Researcher: The target is a bacterial DUF86 domain-containing protein, possibly one domain of it. Its site is largely helical, mixing acidic, aromatic and aliphatic side chains.

Target sequence: MAKVNIDVIRQISGDINYALAKLEKISHLHEDEFLHSEEKIDSAKYNLIVVIEGSIDICNHIVSRMGGRAPQDYADCFEVLRELSIFSSEFIDKLKSMAKFRNLIVHRYWKVDNKKVFAIINNNIADIKEYLQGIDQYLSKNIYHFT

Starting minibinder, our first reference: MSLELLEGMSEEEQKAFLKSWRARAEKAAKRGGALGRFYAYLAARADRLEGEELDDFLRFVAEHDDDLDRRLRRRQ

Predicted structure:
Amino acid sequence: MAKVNIDVIRQISGDINYALAKLEKISHLHEDEFLHSEEKIDSAKYNLIVVIEGSIDICNHIVSRMGGRAPQDYADCFEVLRELSIFSSEFIDKLKSMAKFRNLIVHRYWKVDNKKVFAIINNNIADIKEYLQGIDQYLSKNIYHFT
Amino acid sequence: MSLELLEGMSEEEQKAFLKSWRARAEKAAKRGGALGRFYAYLAARADRLEGEELDDFLRFVAEHDDDLDRRLRRRQ
Repeated sequence: MAKVNIDVIRQISGDINYALAKLEKISHLHEDEFLHSEEKIDSAKYNLIVVIEGSIDICNHIVSRMGGRAPQDYADCFEVLRELSIFSSEFIDKLKSMAKFRNLIVHRYWKVDNKKVFAIINNNIADIKEYLQGIDQYLSKNIYHFT
Repeated sequence: MSLELLEGMSEEEQKAFLKSWRARAEKAAKRGGALGRFYAYLAARADRLEGEELDDFLRFVAEHDDDLDRRLRRRQ
């Protein structure tokens, strides 16, 4: 079994945390301020993509090196984590919903509801923080080969 | 590129910078993936900006220019 590379996970986590900090600053705006600033809207969409893509990258790195079935597509890795019982089914559903929202931003950039973008920043980026903590706890508590 | 430098440029210098930025964004777009589509959308917007929309876009660019540079230097 190939080793999980902690340095890769730390690098991706750093990129995620940097983007989360930018999103947190945006979340302190009044909603009307956000909706009337194309710069803040574009920044929010950019940083959400970074956060969600980074979360998927960490997931794919772990599952490709931990055994179990191979993910069928880029976002399927969260389903593999459910099958390995690393997170509850309910939490995995939340992560999959974030991946669907990333797809909406990517494929319908001009048509996505910016009120929904703002709501996600205020209500759901905490799920990504919980995800990173859960990954760290899982790696710390289980028998792995680290590099 | 800092926002202070961009705001100190003449309109003509800002247009030249934005043209260069657009070319870099198009390169970043060709690398594909979700961020590739993001940069494709922004490159398309850069052609149509005027007035306050231009100013607002330059603020975005100043805040995220380092991110673009990192993407262009990263291996895929």

Modeller: All structures and binding effects here are computed predictions, not experimental measurements. Every substitution is in the binder, whose third and fourth helices face the site.

Researcher: What happens with valine in place of Leu35, lysine in place of Asp56 and valine in place of Asp67?

Modeller: The mutant is far inferior by the score and has no reliable pose. In the reference, Leu35 rests on target Tyr46 and Ile49, Asp56 hydrogen-bonds to the backbone of target Glu38 and Glu39, and Asp67 pairs with target Lys22. Any of these could be the costly one to disturb.

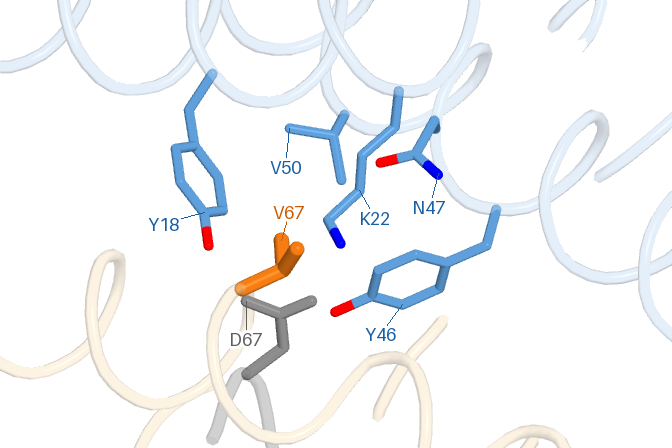
Valine in place of Asp67 near target Lys22 and Tyr46, with old side chains gray, new ones orange and target residues blue. The close-ups each come from a single predicted structure, whose polar contacts are dashed; a bond that most other predictions lack is treated as absent in the text.

Researcher: And proline in place of Ala34, with alanine in place of Leu35?

Modeller: That is predicted to be very harmful, leaving the binder's placement uncertain. Ala34 normally sits against target Glu53 and Val106. Proline may strain helix 3, while alanine offers little of leucine's hydrophobic surface.

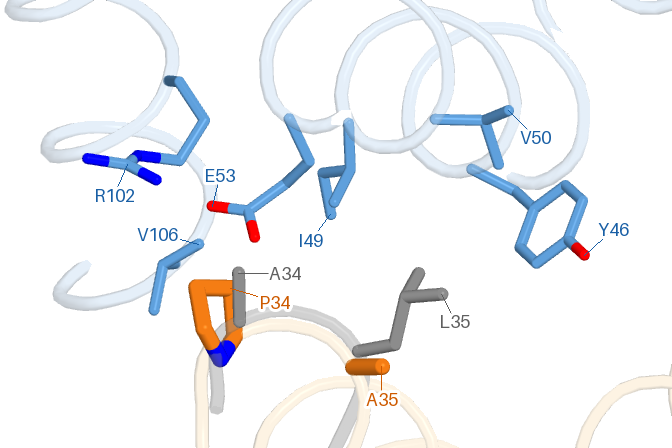
Proline in place of Ala34 and alanine in place of Leu35, with target Tyr46, Ile49 and Val106.

Researcher: What about glutamate in place of Arg37, tryptophan in place of Phe38 and leucine in place of Phe60?

Modeller: These are predicted to weaken binding. Glutamate loses Arg37's hydrogen bond to the target's Val106 backbone and its packing on His107, a plausible cost. Tryptophan gains hydrogen bonds to target Asp42 and Tyr109 but leaves Ile49. Leucine keeps Phe60's partners, target Glu39, Asp42 and Ser43.

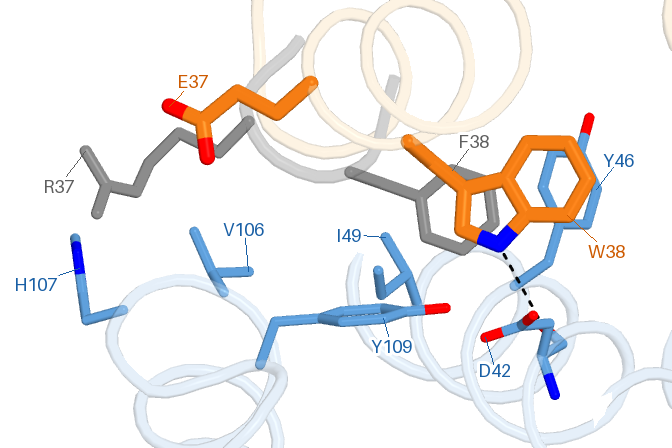
Tryptophan in place of Phe38 and glutamate in place of Arg37, near target Val106 and Tyr109.

Researcher: Arginine in place of Tyr41, with isoleucine in place of Leu42?

Modeller: Predicted binding weakens greatly, and no convincing pose emerges. Tyr41 lies against target Tyr109 and Trp110 and hydrogen-bonds to the backbone of Val106 and His107, a fit flexible arginine may not reproduce. Leu42 only grazes the target in the reference.

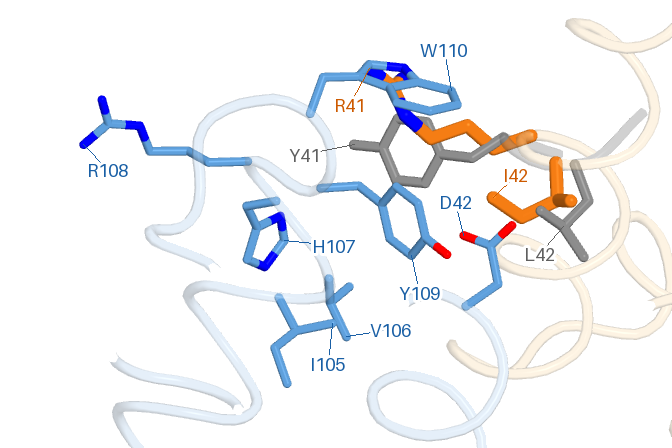
Arginine in place of Tyr41 and isoleucine in place of Leu42, near target Tyr109 and Trp110.

Researcher: How about alanine in place of Glu4, alanine in place of Leu49 and arginine in place of Leu54?

Modeller: This mutant is superior by the score and becomes the reference. These positions, in helix 1, a loop and helix 4, make no lasting target contact before or after. Binder Leu42 now settles against target Asp42 and Tyr109, so the effect may be indirect.

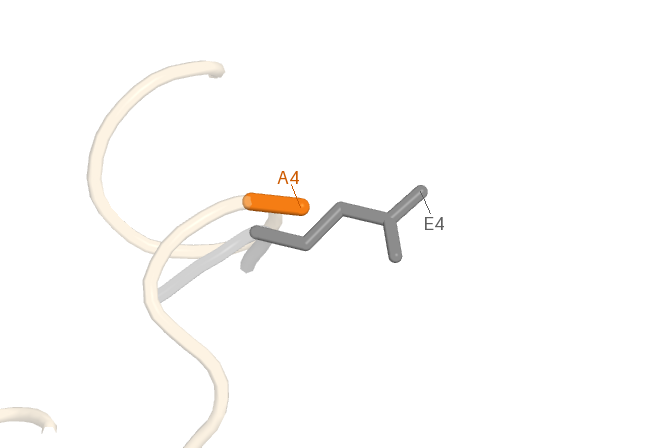
Alanine in place of Glu4, with no target residue near enough to draw.

Researcher: On that reference, what of threonine in place of Arg37, serine in place of Arg45 and asparagine in place of Asp56?

Modeller: They are predicted to be very harmful, with no dependable pose. Serine cannot replace Arg45's salt bridges to target Glu38 and Asp42, and threonine lacks Arg37's reach. Asparagine removes a negative charge beside target Glu38 and Glu39, but any relief is not enough.

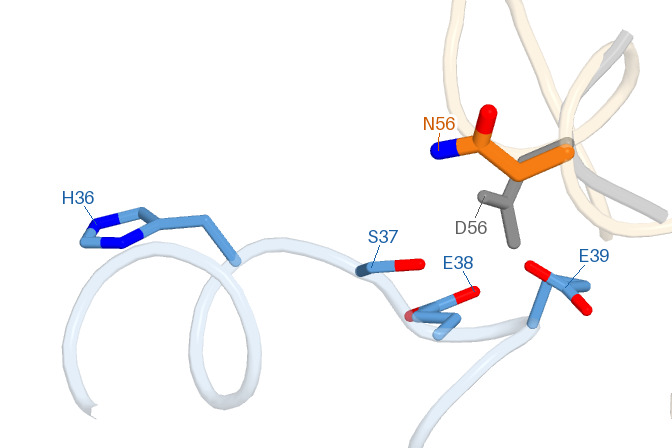
Asparagine in place of Asp56, beside target Glu38 and Glu39.

Researcher: Tyrosine in place of Asp56, and glutamine in place of Glu63?

Modeller: By the score it is far inferior, and its position is unresolved. Glutamine cannot keep Glu63's salt bridge to target Lys22. Bulky tyrosine may also fit poorly where Asp56 bonds to the target's Glu39 backbone.

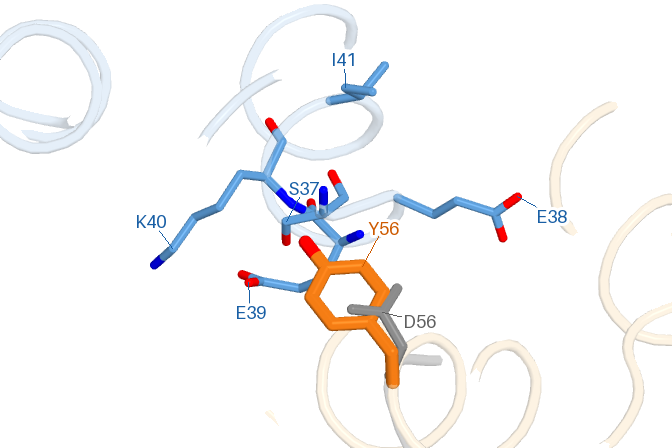
Tyrosine in place of Asp56, near target Glu38 and Glu39.

Researcher: What does isoleucine in place of Leu35 do alongside arginine in place of Phe60?

Modeller: The pair is predicted to weaken binding sharply. The binder docks differently: position 35 trades target Tyr46, Ile49 and Val50 for Asp42, Tyr109 and Trp110. Position 60 moves to target Val106 and His107, near the like-charged Arg102. The original packing seems sensitive to shape or charge.

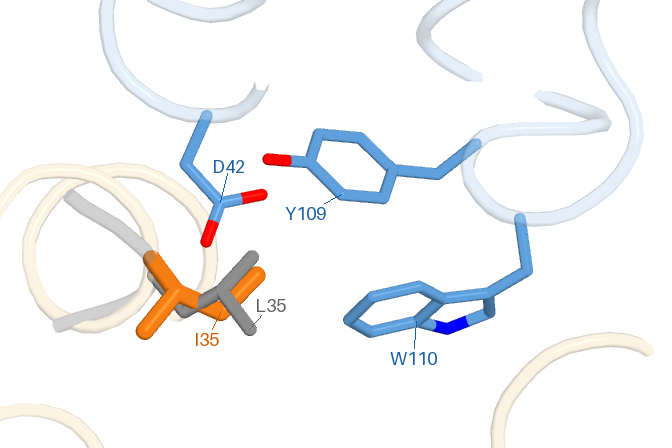
Isoleucine in place of Leu35, with target Asp42, Tyr109 and Trp110.

Researcher: Consider valine in place of Ala34, asparagine in place of Tyr41 and asparagine in place of Phe60.

Modeller: The result is far inferior by the score, without a trustworthy pose. Two rings that cover target surface become small polar groups, probably sacrificing packing, and valine may crowd Ala34's spot beside target Val106.

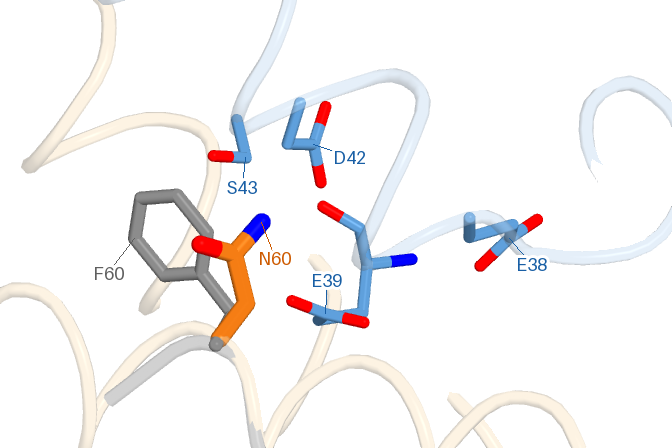
Asparagine in place of Phe60, near target Glu39, Asp42 and Ser43.

Researcher: Glutamine in place of Leu35, lysine in place of Arg48 and glutamate in place of Asp56?

Modeller: Together they are predicted to be very harmful, and docking is uncertain. Glutamine brings polarity to Leu35's hydrophobic patch, and glutamate lengthens an acid already beside target acids. Arg48 only brushes target Trp110, so it seems a less likely cause.

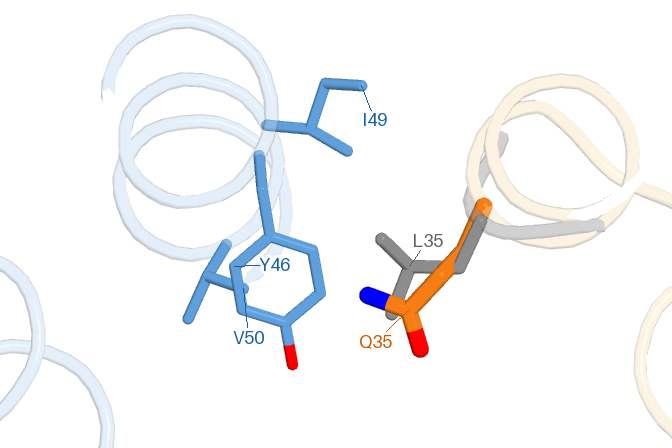
Glutamine in place of Leu35, by target Tyr46, Ile49 and Val50.

Researcher: And proline in place of Phe38, aspartate in place of Tyr41 and lysine in place of Arg45?

Modeller: Binding is predicted to weaken severely, with no credible pose. Lysine keeps the positive charge, but helix 3 loses two rings, including Phe38's against target Tyr46, Ile49 and Tyr109. Proline could also kink the helix.

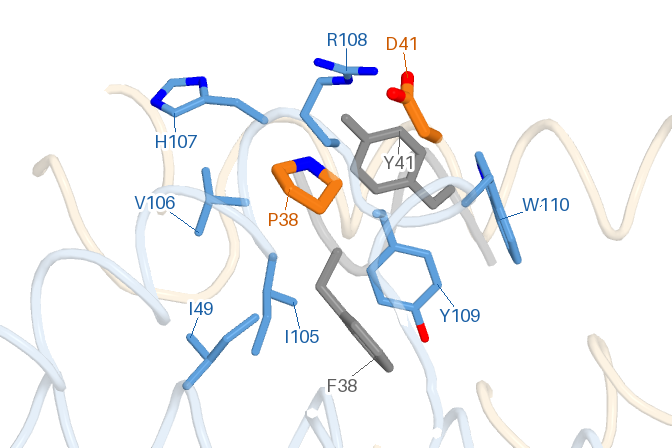
Proline in place of Phe38 and aspartate in place of Tyr41, near target Ile49, Tyr109 and Trp110.

Researcher: What about glutamate in place of Arg45, with histidine in place of Phe60?

Modeller: That mutant is far inferior by the score and cannot be placed reliably. Reversing the charge facing target Glu38 and Asp42 probably turns attraction into repulsion. Histidine also gives position 60 a smaller, more polar ring.

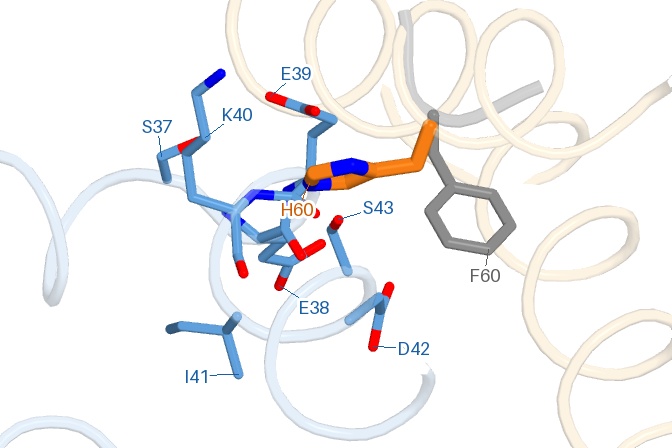
Histidine in place of Phe60, near target Glu39, Asp42 and Ser43.

Researcher: Serine in place of Leu35, and glutamine in place of Asp67?

Modeller: The predicted effect is very harmful, and the pose shifts. Serine leaves the hydrophobic patch to hydrogen-bond with target Glu53. Glutamine gives up target Lys22, keeps Tyr46, and gains Tyr18 and a hydrogen bond to Asn47. Binder Ala34, Arg37 and Tyr41 lose contacts with target Val106, which the new bonds apparently cannot offset.

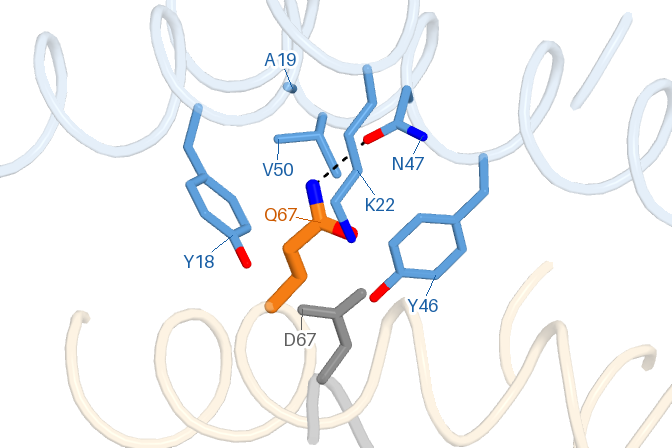
Glutamine in place of Asp67, among target Tyr18, Lys22, Tyr46 and Asn47.

Researcher: How does valine in place of Ala34 fare with tryptophan in place of Phe38?

Modeller: It is predicted to weaken binding greatly, yielding no settled pose. Both side chains grow, one helical turn apart, which may overfill the space by target Val106 and Ile49. Tryptophan docks in the earlier mutant, so it need not prevent docking by itself.

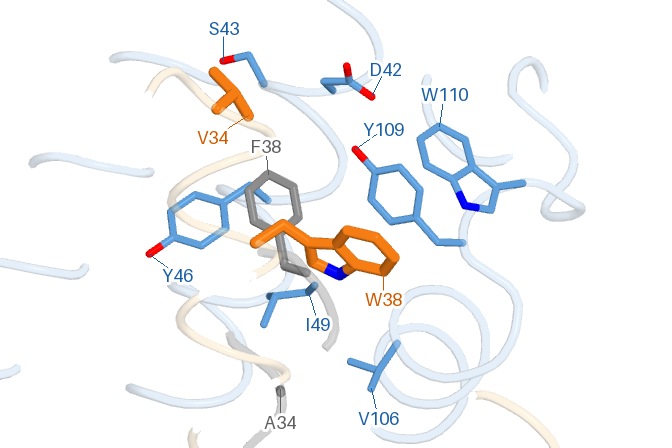
Tryptophan in place of Phe38 and valine in place of Ala34, near target Tyr46, Ile49 and Val106.

Researcher: Histidine in place of Arg45, with methionine in place of His64?

Modeller: This is far inferior by the score, and the docking is doubtful. Histidine, shorter and mostly neutral, is unlikely to keep Arg45's salt bridges. Methionine cannot readily reproduce His64's hydrogen bond to target Ser43.

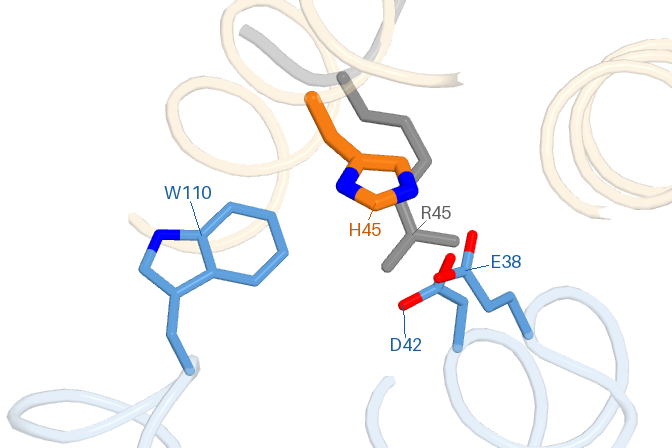
Histidine in place of Arg45, near target Glu38, Asp42 and Trp110.

Researcher: What about isoleucine in place of Leu42, with tyrosine in place of Arg71?

Modeller: The pair is predicted to strengthen binding greatly and becomes the reference. The contacts do not explain why. Isoleucine keeps target Asp42 but loses Tyr109, and neither residue at 71, in helix 4, steadily contacts the target. Binder Phe60 also loses target Ser43, and Asp67 its salt bridge. Since isoleucine is tolerated here, its earlier poor showing may reflect the accompanying loss of Tyr41.

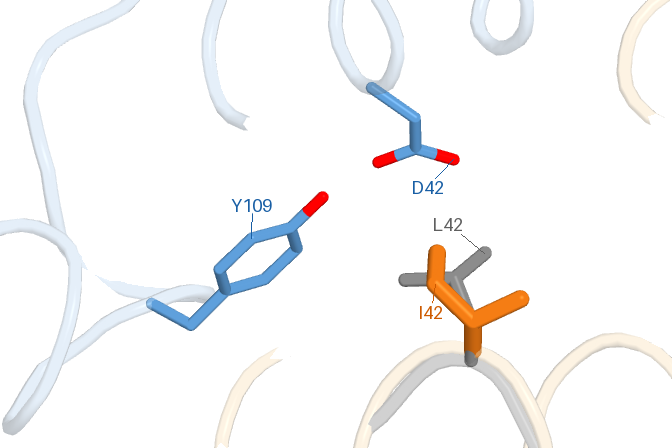
Isoleucine in place of Leu42, with target Asp42 and Tyr109.

Researcher: From there, alanine in place of Tyr41, asparagine in place of Asp56 and alanine in place of Asp67?

Modeller: The mutant is far inferior by the score. Ala41 still meets target Tyr109 and Trp110 but lacks the hydrogen bond to Val106. Asn56 loses the bond to target Glu39, and Ala67 scarcely reaches Tyr46. Binder Glu63 and His64 also release target Lys22 and Ser43, suggesting helix 4 loosens.

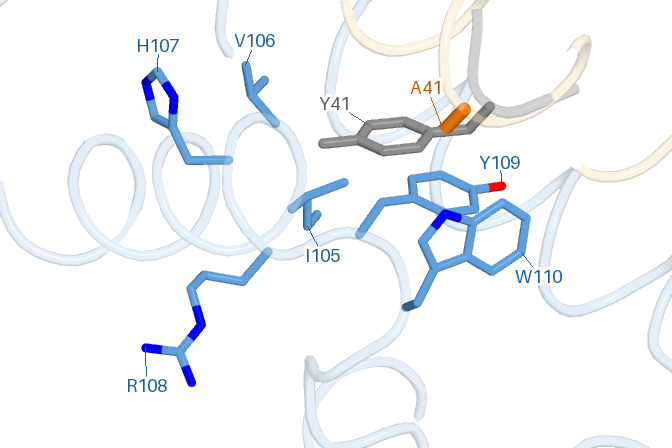
Alanine in place of Tyr41, near target Val106, Tyr109 and Trp110.

Researcher: Which design is best overall?

Modeller: The current reference, far superior to the start by the score, with a confidently predicted interface. It carries Ala4, Ile42, Ala49, Arg54 and Tyr71.

Its sequence: MSLALLEGMSEEEQKAFLKSWRARAEKAAKRGGALGRFYAYIAARADRAEGEERDDFLRFVAEHDDDLDRYLRRRQ

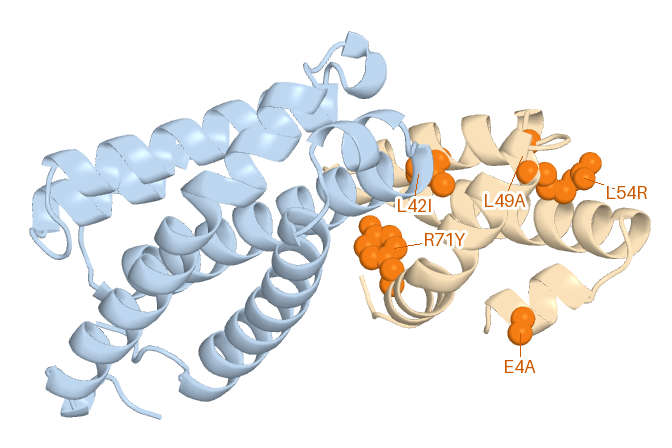
The final complex, target pale blue and binder pale orange, with side chains differing from the start as orange spheres.

Researcher: What does this target want from a binder?

Modeller: Every mutant combines substitutions, so individual preferences are inferred. On helix 3, the predictions favor small Ala34, hydrophobic Leu35 and aromatic Phe38 over the patch formed by target Tyr46, Ile49 and Val106. Arg37 and Tyr41 hydrogen-bond to the target's Val106 backbone, with Tyr41's ring against Tyr109 and Trp110. Positive Arg45 answers target Glu38 and Asp42.

On helix 4, they favor short, hydrogen-bonding Asp56 at the target's Glu39 backbone despite nearby like charge, Phe60's ring over Glu39 and Asp42, acidic Glu63 opposite Lys22, and His64 bonding to Ser43, with Asp67 against Tyr46.

The predicted gains come from the interface's edge and beyond. The predictions favor preserving this core and avoiding proline or extra bulk in helix 3's contact face, polar replacements for its hydrophobic side chains, and loss of the positive charge at 45.